# Designing a minibinder for a DUF6795 domain-containing protein

The target is a DUF6795 domain-containing protein from Marinomonas.

Target sequence: MACFLKKETIYLCPEVNGTLTFEGKPLVNQPIRIALVYSGKIHFNDYIYTDEQGKFHFDGYQIKSREPNSMFGVPKVTQQILTEIDDKRYRLWEARLPSNGTKRLKMVEEQLKNIDASFTKEIKETQYEYHCPESPVQPLVVLSALKLKGLEQ

Starting binder: MKIEIRAFKYEGLLVVQLNDGINRRFLFVSMEELEKLKSSESEVGLDEIDSDNLKLTVKLIGDKVKVTLTVKTEDGIKKVSFTIPLKDIKEQ

Co-folded model of the target and the binder:
């Protein structure tokens, strides 16, 4: 068939590590859904779970592909890492990468090496910070969560 | 509680980040893709795999990047847009 087409390694997701806490305590055995899409096709869509310390780990995921596929034009990688607490979905990470997946991005690898999310029940929406070694970039805009309900310009 | 939107350049990519304390979302756009956006009405955004209340898209208008946040609320769909010159976006 098309067996002579060159296969390329497509890096859908690097290693992922992180820690989930609720009210300062580990979220134990907490389901985390990882979904990885390439060129409109789901290649991974499954759960991993936190341990007794609230930590989780994913080895990463890559595939071999004989693209190019002219029907798609420019293939894209989409990554989602989600968890659900009290029927509320949290996107610990979601990214759309612009390349055909043959290039690894150091920033993505570093961001995914340590995801730390802290949740509290006191506020409907929890806050968590991603520790970035250096972040000189100022927010382009800051909107309060309460204003989103009746957002005015 | 707060929605923060950041934009920066990284290794030939435009990166737009949304962080609202419960979601961390990144949109990476190559310079090649930006050139396509410059010549069309198209937008590039995060995929809508699941229904949620926030959507982030970008479009290039001339030498400026237009970032649009679309929010699904109880009262309907709201949009907020911001424009920043591409040259003013800092490299990381």
């Amino acid at each position: 068939m098309a067996c002579f087409l060159k296969k390329e390694t497509i890096y859908l997701c690097p290693e992922v590590n992180g820690t989930l806490t609720f009210e300062g305590k580990p979220l134990v055995n907490q389901p985390i859904r990882i979904a990885l899409v390439y060129s409109g096709k789901i290649h991974f869509n499954d759960y991993i779970y936190t341990d007794e310390q609230g930590k989780f780990h994913f080895d990463g995921y890559q595939i071999k592909s004989r693209e190019p596929n002219s029907m798609f034009g420019v293939p894209k990688v989409t990554q989602q890492i989600l968890t659900e607490i009290d029927d509320k979905r949290y996107r610990l990470w979601e990214a759309r990468l612009p390349s055909n997946g043959t290039k690894r991005l150091k920033m993505v690898e570093e961001q995914l090496k340590n995801i730390d999310a802290s949740f509290t029940k006191e506020i409907k929406e929890t806050q968590y910070e991603y520790h970035c070694p250096e972040s000189p970039v100022q927010p382009l805009v800051v909107l309060s969560a309460l204003k989103l309900k009746g957002l005015e310009q | 509680m707060k929605i923060e939107i950041r934009a920066f350049k990284y290794e030939g990519l435009l990166v737009v980040q949304l962080n609202d304390g419960i979601n961390r979302r990144f949109l990476f756009v190559s310079m090649e893709e930006l050139e396509k956006l410059k010549s069309s009405e198209s937008e590039v955004g995060l995929d809508e795999i699941d229904s949620d209340n926030l959507k982030l898209t970008v479009k290039l208008i001339g030498d400026k990047v237009k970032v649009t946040l679309t929010v699904k609320t109880e009262d309907g769909i709201k949009k907020v847009s911001f424009t920043i010159p591409l040259k003013d976006i800092k490299e990381q």

All structures and effects on binding described here come from computer prediction, not from experiment.

## The binder's sheet and long loop

Q: Binder F28, on the third strand, pairs its backbone with target R96 and packs against R96, L97, P98, L105, M107 and V108. What does F28N do?

A: This mutant is expected to be a much weaker binder. It has no reliable docked position, probably because a small polar amide cannot replace the ring on this largely hydrophobic patch.

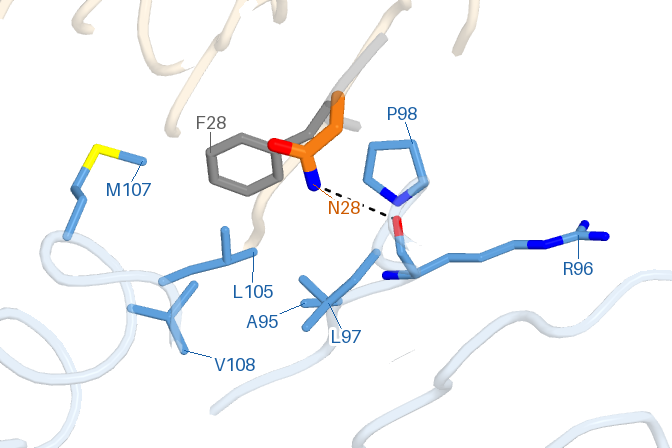
F28N near target R96, L97, L105 and M107, with the old side chain gray, the new one orange and target residues blue. Throughout, dashed lines are the polar contacts of just the one model drawn; the discussion ignores those that don't recur across predictions.

Q: Binder A7, on the first strand, grazes target V137, while L27 rests on target R96. How does A7F+L27E fare?

A: A much weaker binder is expected. E27 forms a salt bridge with R96, but F7 finds no lasting partner, and the binder shifts, losing first-strand contacts. Either change could be responsible.

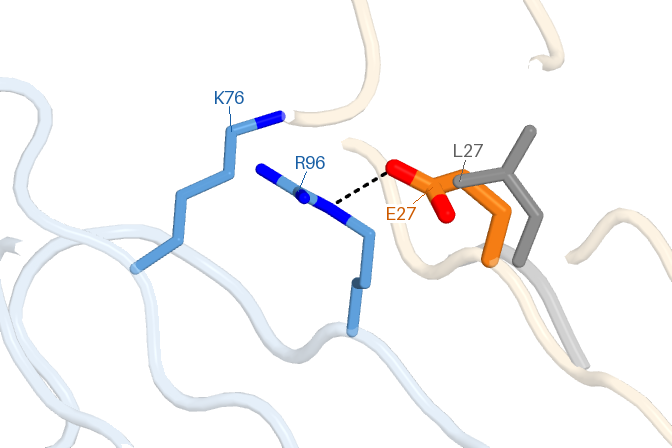
L27E beside target K76 and R96.

Q: In the long loop, binder V44 touches target R96, and D47 brushes target T78 and E94. What about V44I+D47E?

A: The mutant is expected to be a stronger binder and becomes the best design so far. I44 stays against R96, while E47 lightly touches target V37, G40 and T78. These modest differences do not explain the gain or show which change matters.

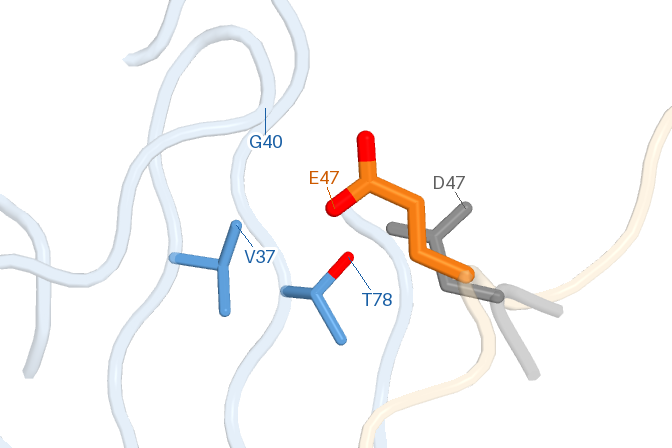
D47E with target V37, G40 and T78.

Q: Binder R24, on the third strand, makes backbone hydrogen bonds with target R91 and E94, packs on W93 and hydrogen-bonds to Q111. Can R24K serve the same role?

A: The expectation is a weaker binder. Lysine keeps the charge and backbone pairing but loses W93 and Q111, suggesting that arginine's flat, hydrogen-bonding tip matters.

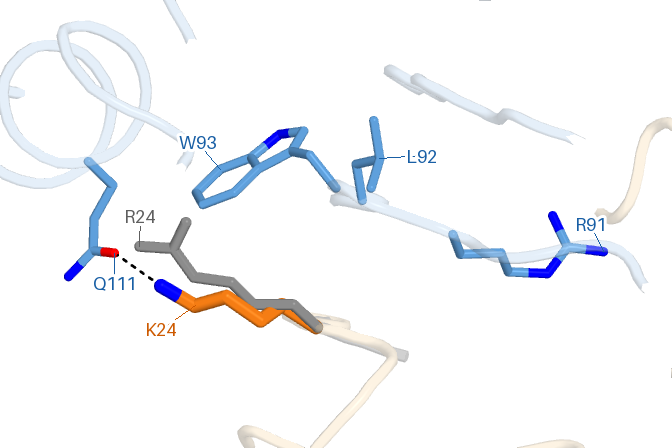
R24K among target R91, W93 and Q111.

Q: Binder L46, in the long loop, lies across target E94, A95 and R96. What follows from L46N?

A: It is expected to be a weaker binder. N46 only skims R96, and the salt bridge from binder E33 to R96 disappears. Asparagine probably offers too little nonpolar surface.

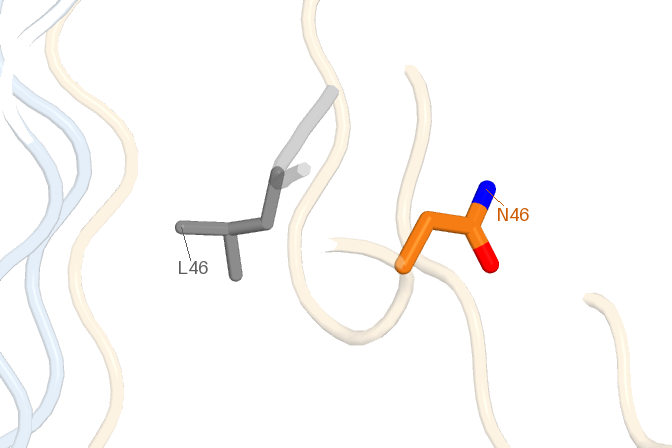
L46N, with the earlier binder overlaid.

Q: Binder D50, in the same loop, forms a salt bridge with target R33, hydrogen-bonds to Q80 and touches R89. Binder V80, on the sixth strand, hardly reaches target L143. What does D50T+V80F bring?

A: Together they give what is expected to be a much weaker binder. F80 packs on target V141 and L143, but T50 holds no steady contact and the binder moves. The lost charge may be costly, though the changes are not tested separately.

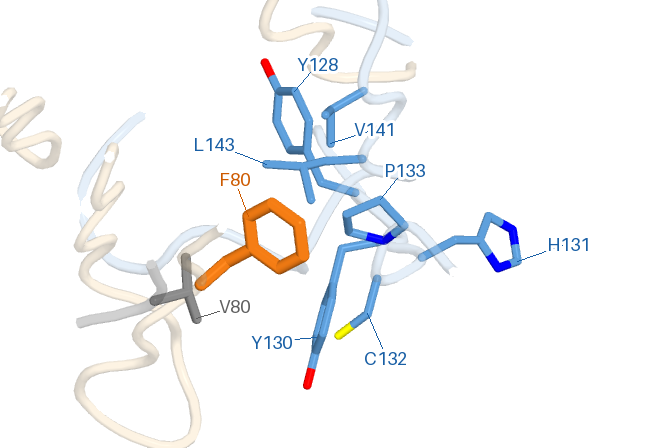
V80F near target Y130, V141 and L143.

## The binder's helix and N-terminus

Q: From the helix, binder E33 forms a salt bridge with target R96. What happens with E33W?

A: Here a much weaker binder is expected. W33 has no stable partner, and the binder shifts, with I44 leaving R96. The acid probably helps hold this arginine where other binder residues can meet it.

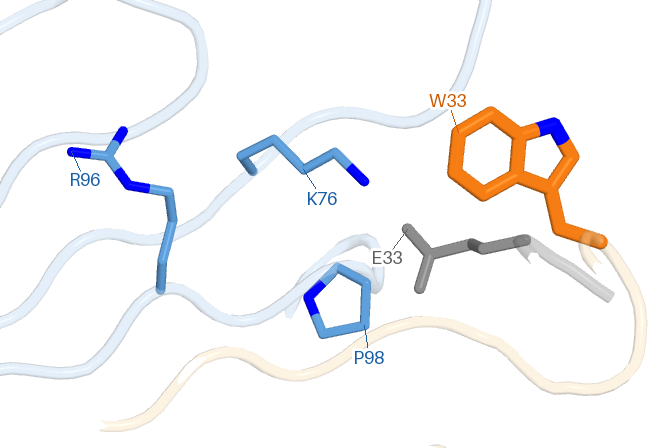
E33W with target K76, R96 and P98.

Q: Near the N-terminus, binder I3 packs on target L143 and pairs with its backbone. How does I3Q compare?

A: This one is expected to be a weaker binder. Q3 touches target T126 instead, and nearby contacts with V141 and V142 vanish as the binder repositions. A nonpolar side chain may suit this edge better.

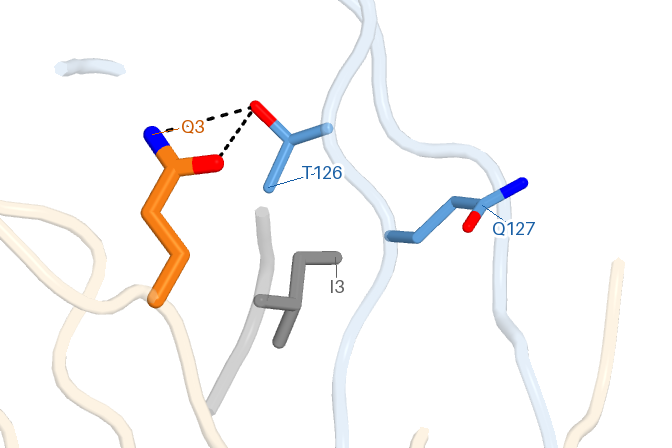
I3Q near target T126 and Q127, with the earlier binder overlaid.

## Along target R91 to R96

Q: Binder F28 covers the patch around target L97, L105 and V108. Loop residue D52 forms a salt bridge with target R91, close to the like-charged E94. What comes of F28L+D52E?

A: The pair is expected to make a much weaker binder. E52 keeps the bridge, whereas L28 retains backbone pairing but loses L105 and V108. Reduced coverage is a plausible cause, consistent with F28N, but D52E may contribute.

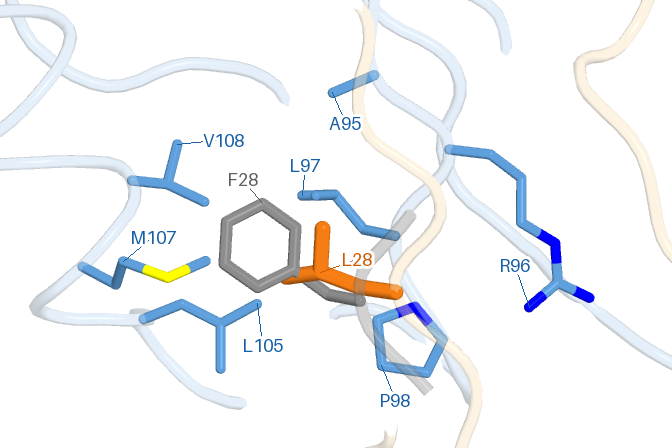
F28L with target R96, L97, L105, M107 and V108.

Q: Binder L46 still rests on target E94, A95 and R96. What does L46F do?

A: A stronger binder is expected, and this mutant, retaining V44I+D47E, is now the best design so far. F46 touches the same residues, while binder E47 settles against target V37 and T78, and L27 against R96. The broader ring probably fills the space better and steadies the loop.

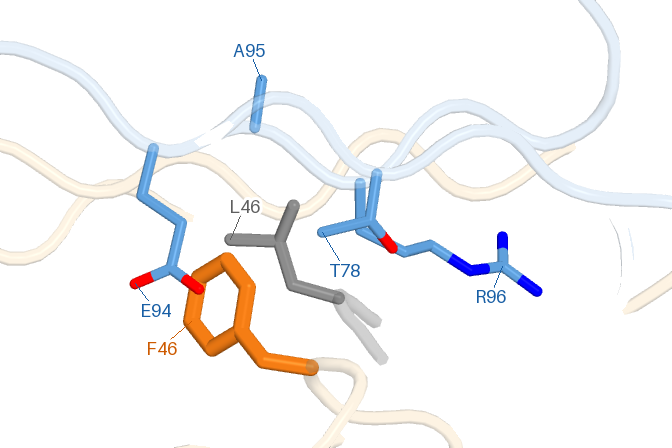
L46F beside target T78, E94, A95 and R96.

Q: Binder R6, on the first strand, now has no steady contact. R24 pairs with target R91 and E94 and reaches Q111 and Y130. What is the effect of R6K+R24G?

A: The result is expected to be a weaker binder. K6 grazes target P139, G24 only brushes W93 and E94, and the binder shifts. Losing R24 could account for this, given R24K, but the effects cannot be separated.

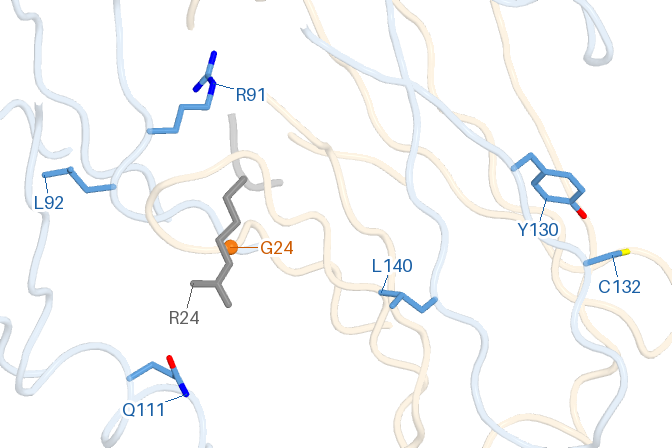
R24G near target R91, Q111 and Y130.

Q: Binder D52 makes its salt bridge with target R91. How does D52Y fare?

A: It is expected to be a much weaker binder. Y52 scarcely touches R91, and as the binder moves, E47 loses target V37 and T78 and a salt bridge with K76. The acid likely anchors the loop.

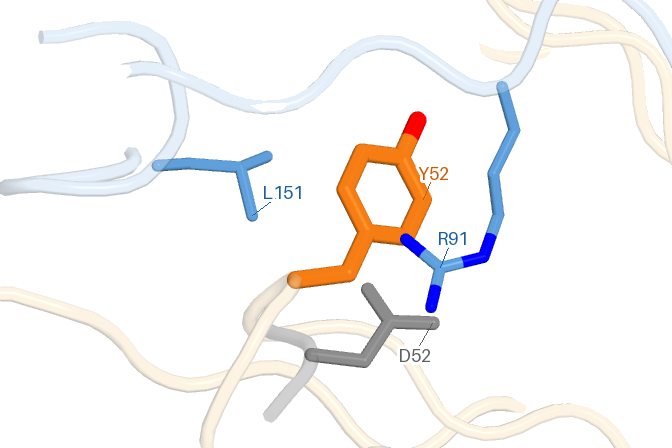
D52Y with target R91 and L151, the earlier binder overlaid.

## The binder's first strand

Q: Binder I5 makes only glancing contact with target L143. What does I5W do?

A: A weaker binder is the expectation. W5 packs on target V141 and L143, so added contact does not explain the result. The binder also shifts, perhaps to accommodate the bulky ring.

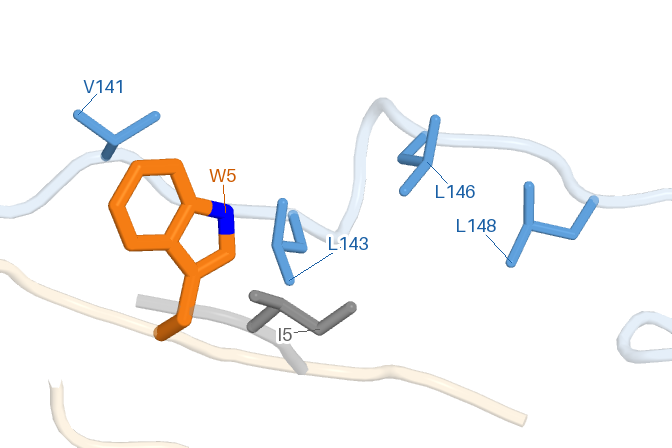
I5W among target V141, L143, L146 and L148.

Q: Binder Y10 packs on target L105 and M107 and hydrogen-bonds to the M107 backbone. What about Y10F?

A: This mutant is expected to be a much weaker binder. F10 keeps only the packing on M107, and in the altered arrangement binder R24 loses target Q111 and F28 loses L105. The hydroxyl probably helps position the binder.

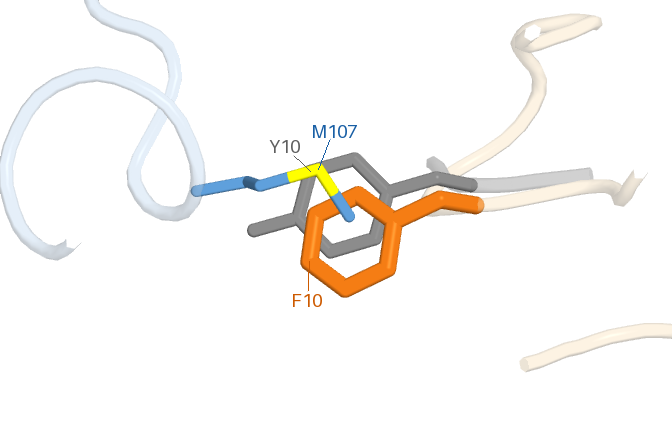
Y10F beside target M107, with the earlier binder overlaid.

## The flanks of the central strand

Q: Binder F46 covers target E94, A95 and R96. Where does F46V lead?

A: It leads to what is expected to be a much weaker binder. V46 has no consistent contact, the binder shifts, and E33's bridge to R96 breaks. Alongside asparagine, leucine and phenylalanine, valine suggests that this position needs both reach and hydrophobicity.

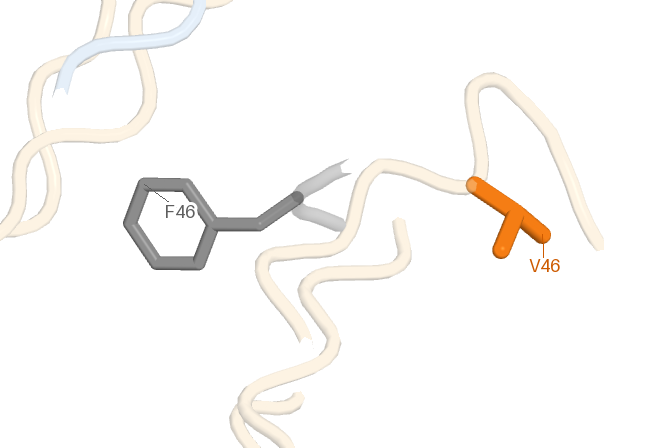
F46V, with the earlier binder overlaid.

Q: Binder E33 bridges to target R96 and touches P98. How does E33M compare?

A: Expect a weaker binder. M33 meets target V74 instead, and the binder moves. Both methionine and tryptophan forfeit the salt bridge, which points to charge as the useful feature.

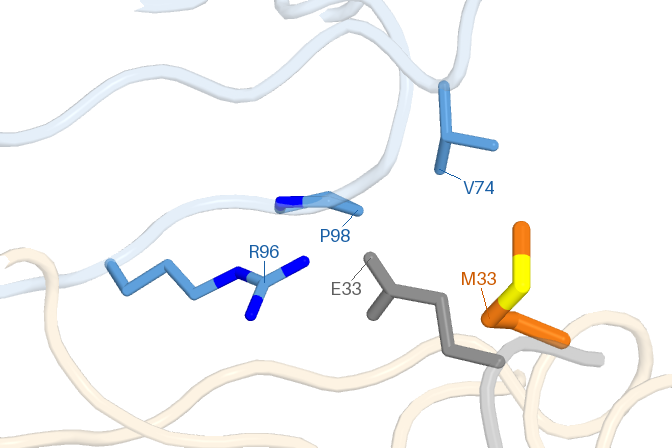
E33M with target V74, R96 and P98.

Q: Binder I22, in the loop before the third strand, packs on target Y90 and T126 and pairs with the R91 backbone. What does I22H do?

A: It is expected to be about as strong a binder, and the change is not kept. H22 retains Y90 and the backbone bond while trading T126 for target K88, so the position seems to allow some variation.

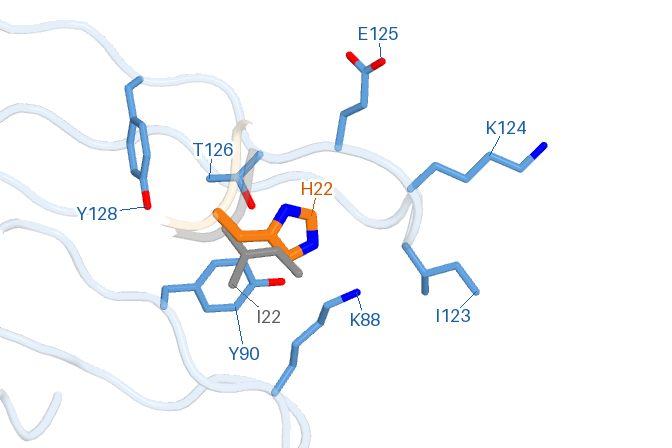
I22H near target K88, Y90 and T126.

## What the target wants

The best design overall carries V44I+L46F+D47E and is expected to be a much stronger binder than the starting one.

Final binder: MKIEIRAFKYEGLLVVQLNDGINRRFLFVSMEELEKLKSSESEIGFEEIDSDNLKLTVKLIGDKVKVTLTVKTEDGIKKVSFTIPLKDIKEQ

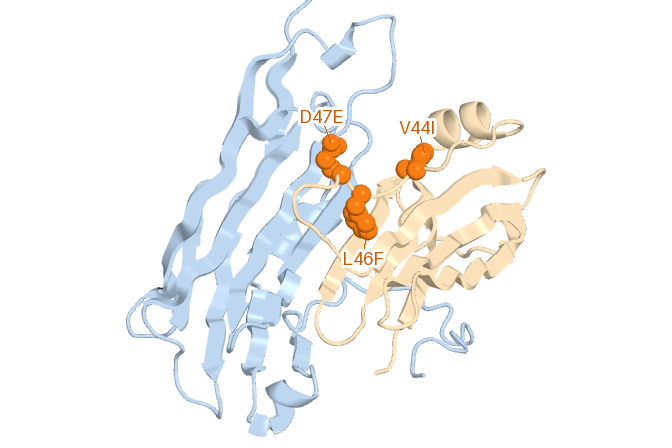
The final complex, with the target pale blue, the binder pale orange and side chains that differ from the start as orange spheres.

The predictions favor a binder whose residues 22 to 28 pair backbone to backbone with target R91, E94 and R96. Around that pairing, they favor phenylalanine at binder position 28 for the target's L97, L105, M107 and V108 patch, tyrosine at 10 for the M107 backbone, and arginine at 24 for Q111. Position 46 does best with a large hydrophobic side chain over target E94 to R96, with phenylalanine ahead of leucine.

Acids suit binder positions 33 and 52, opposite target R96 and R91. The same is probably true of 50 and 47, opposite R33 and K76, although these change only alongside other positions.

The predictions argue against shrinking the hydrophobic anchors, removing the Y10 hydroxyl or neutralizing the acids. They also disfavor glutamine at binder position 3 and tryptophan at 5, where extra contact comes with a displaced binder.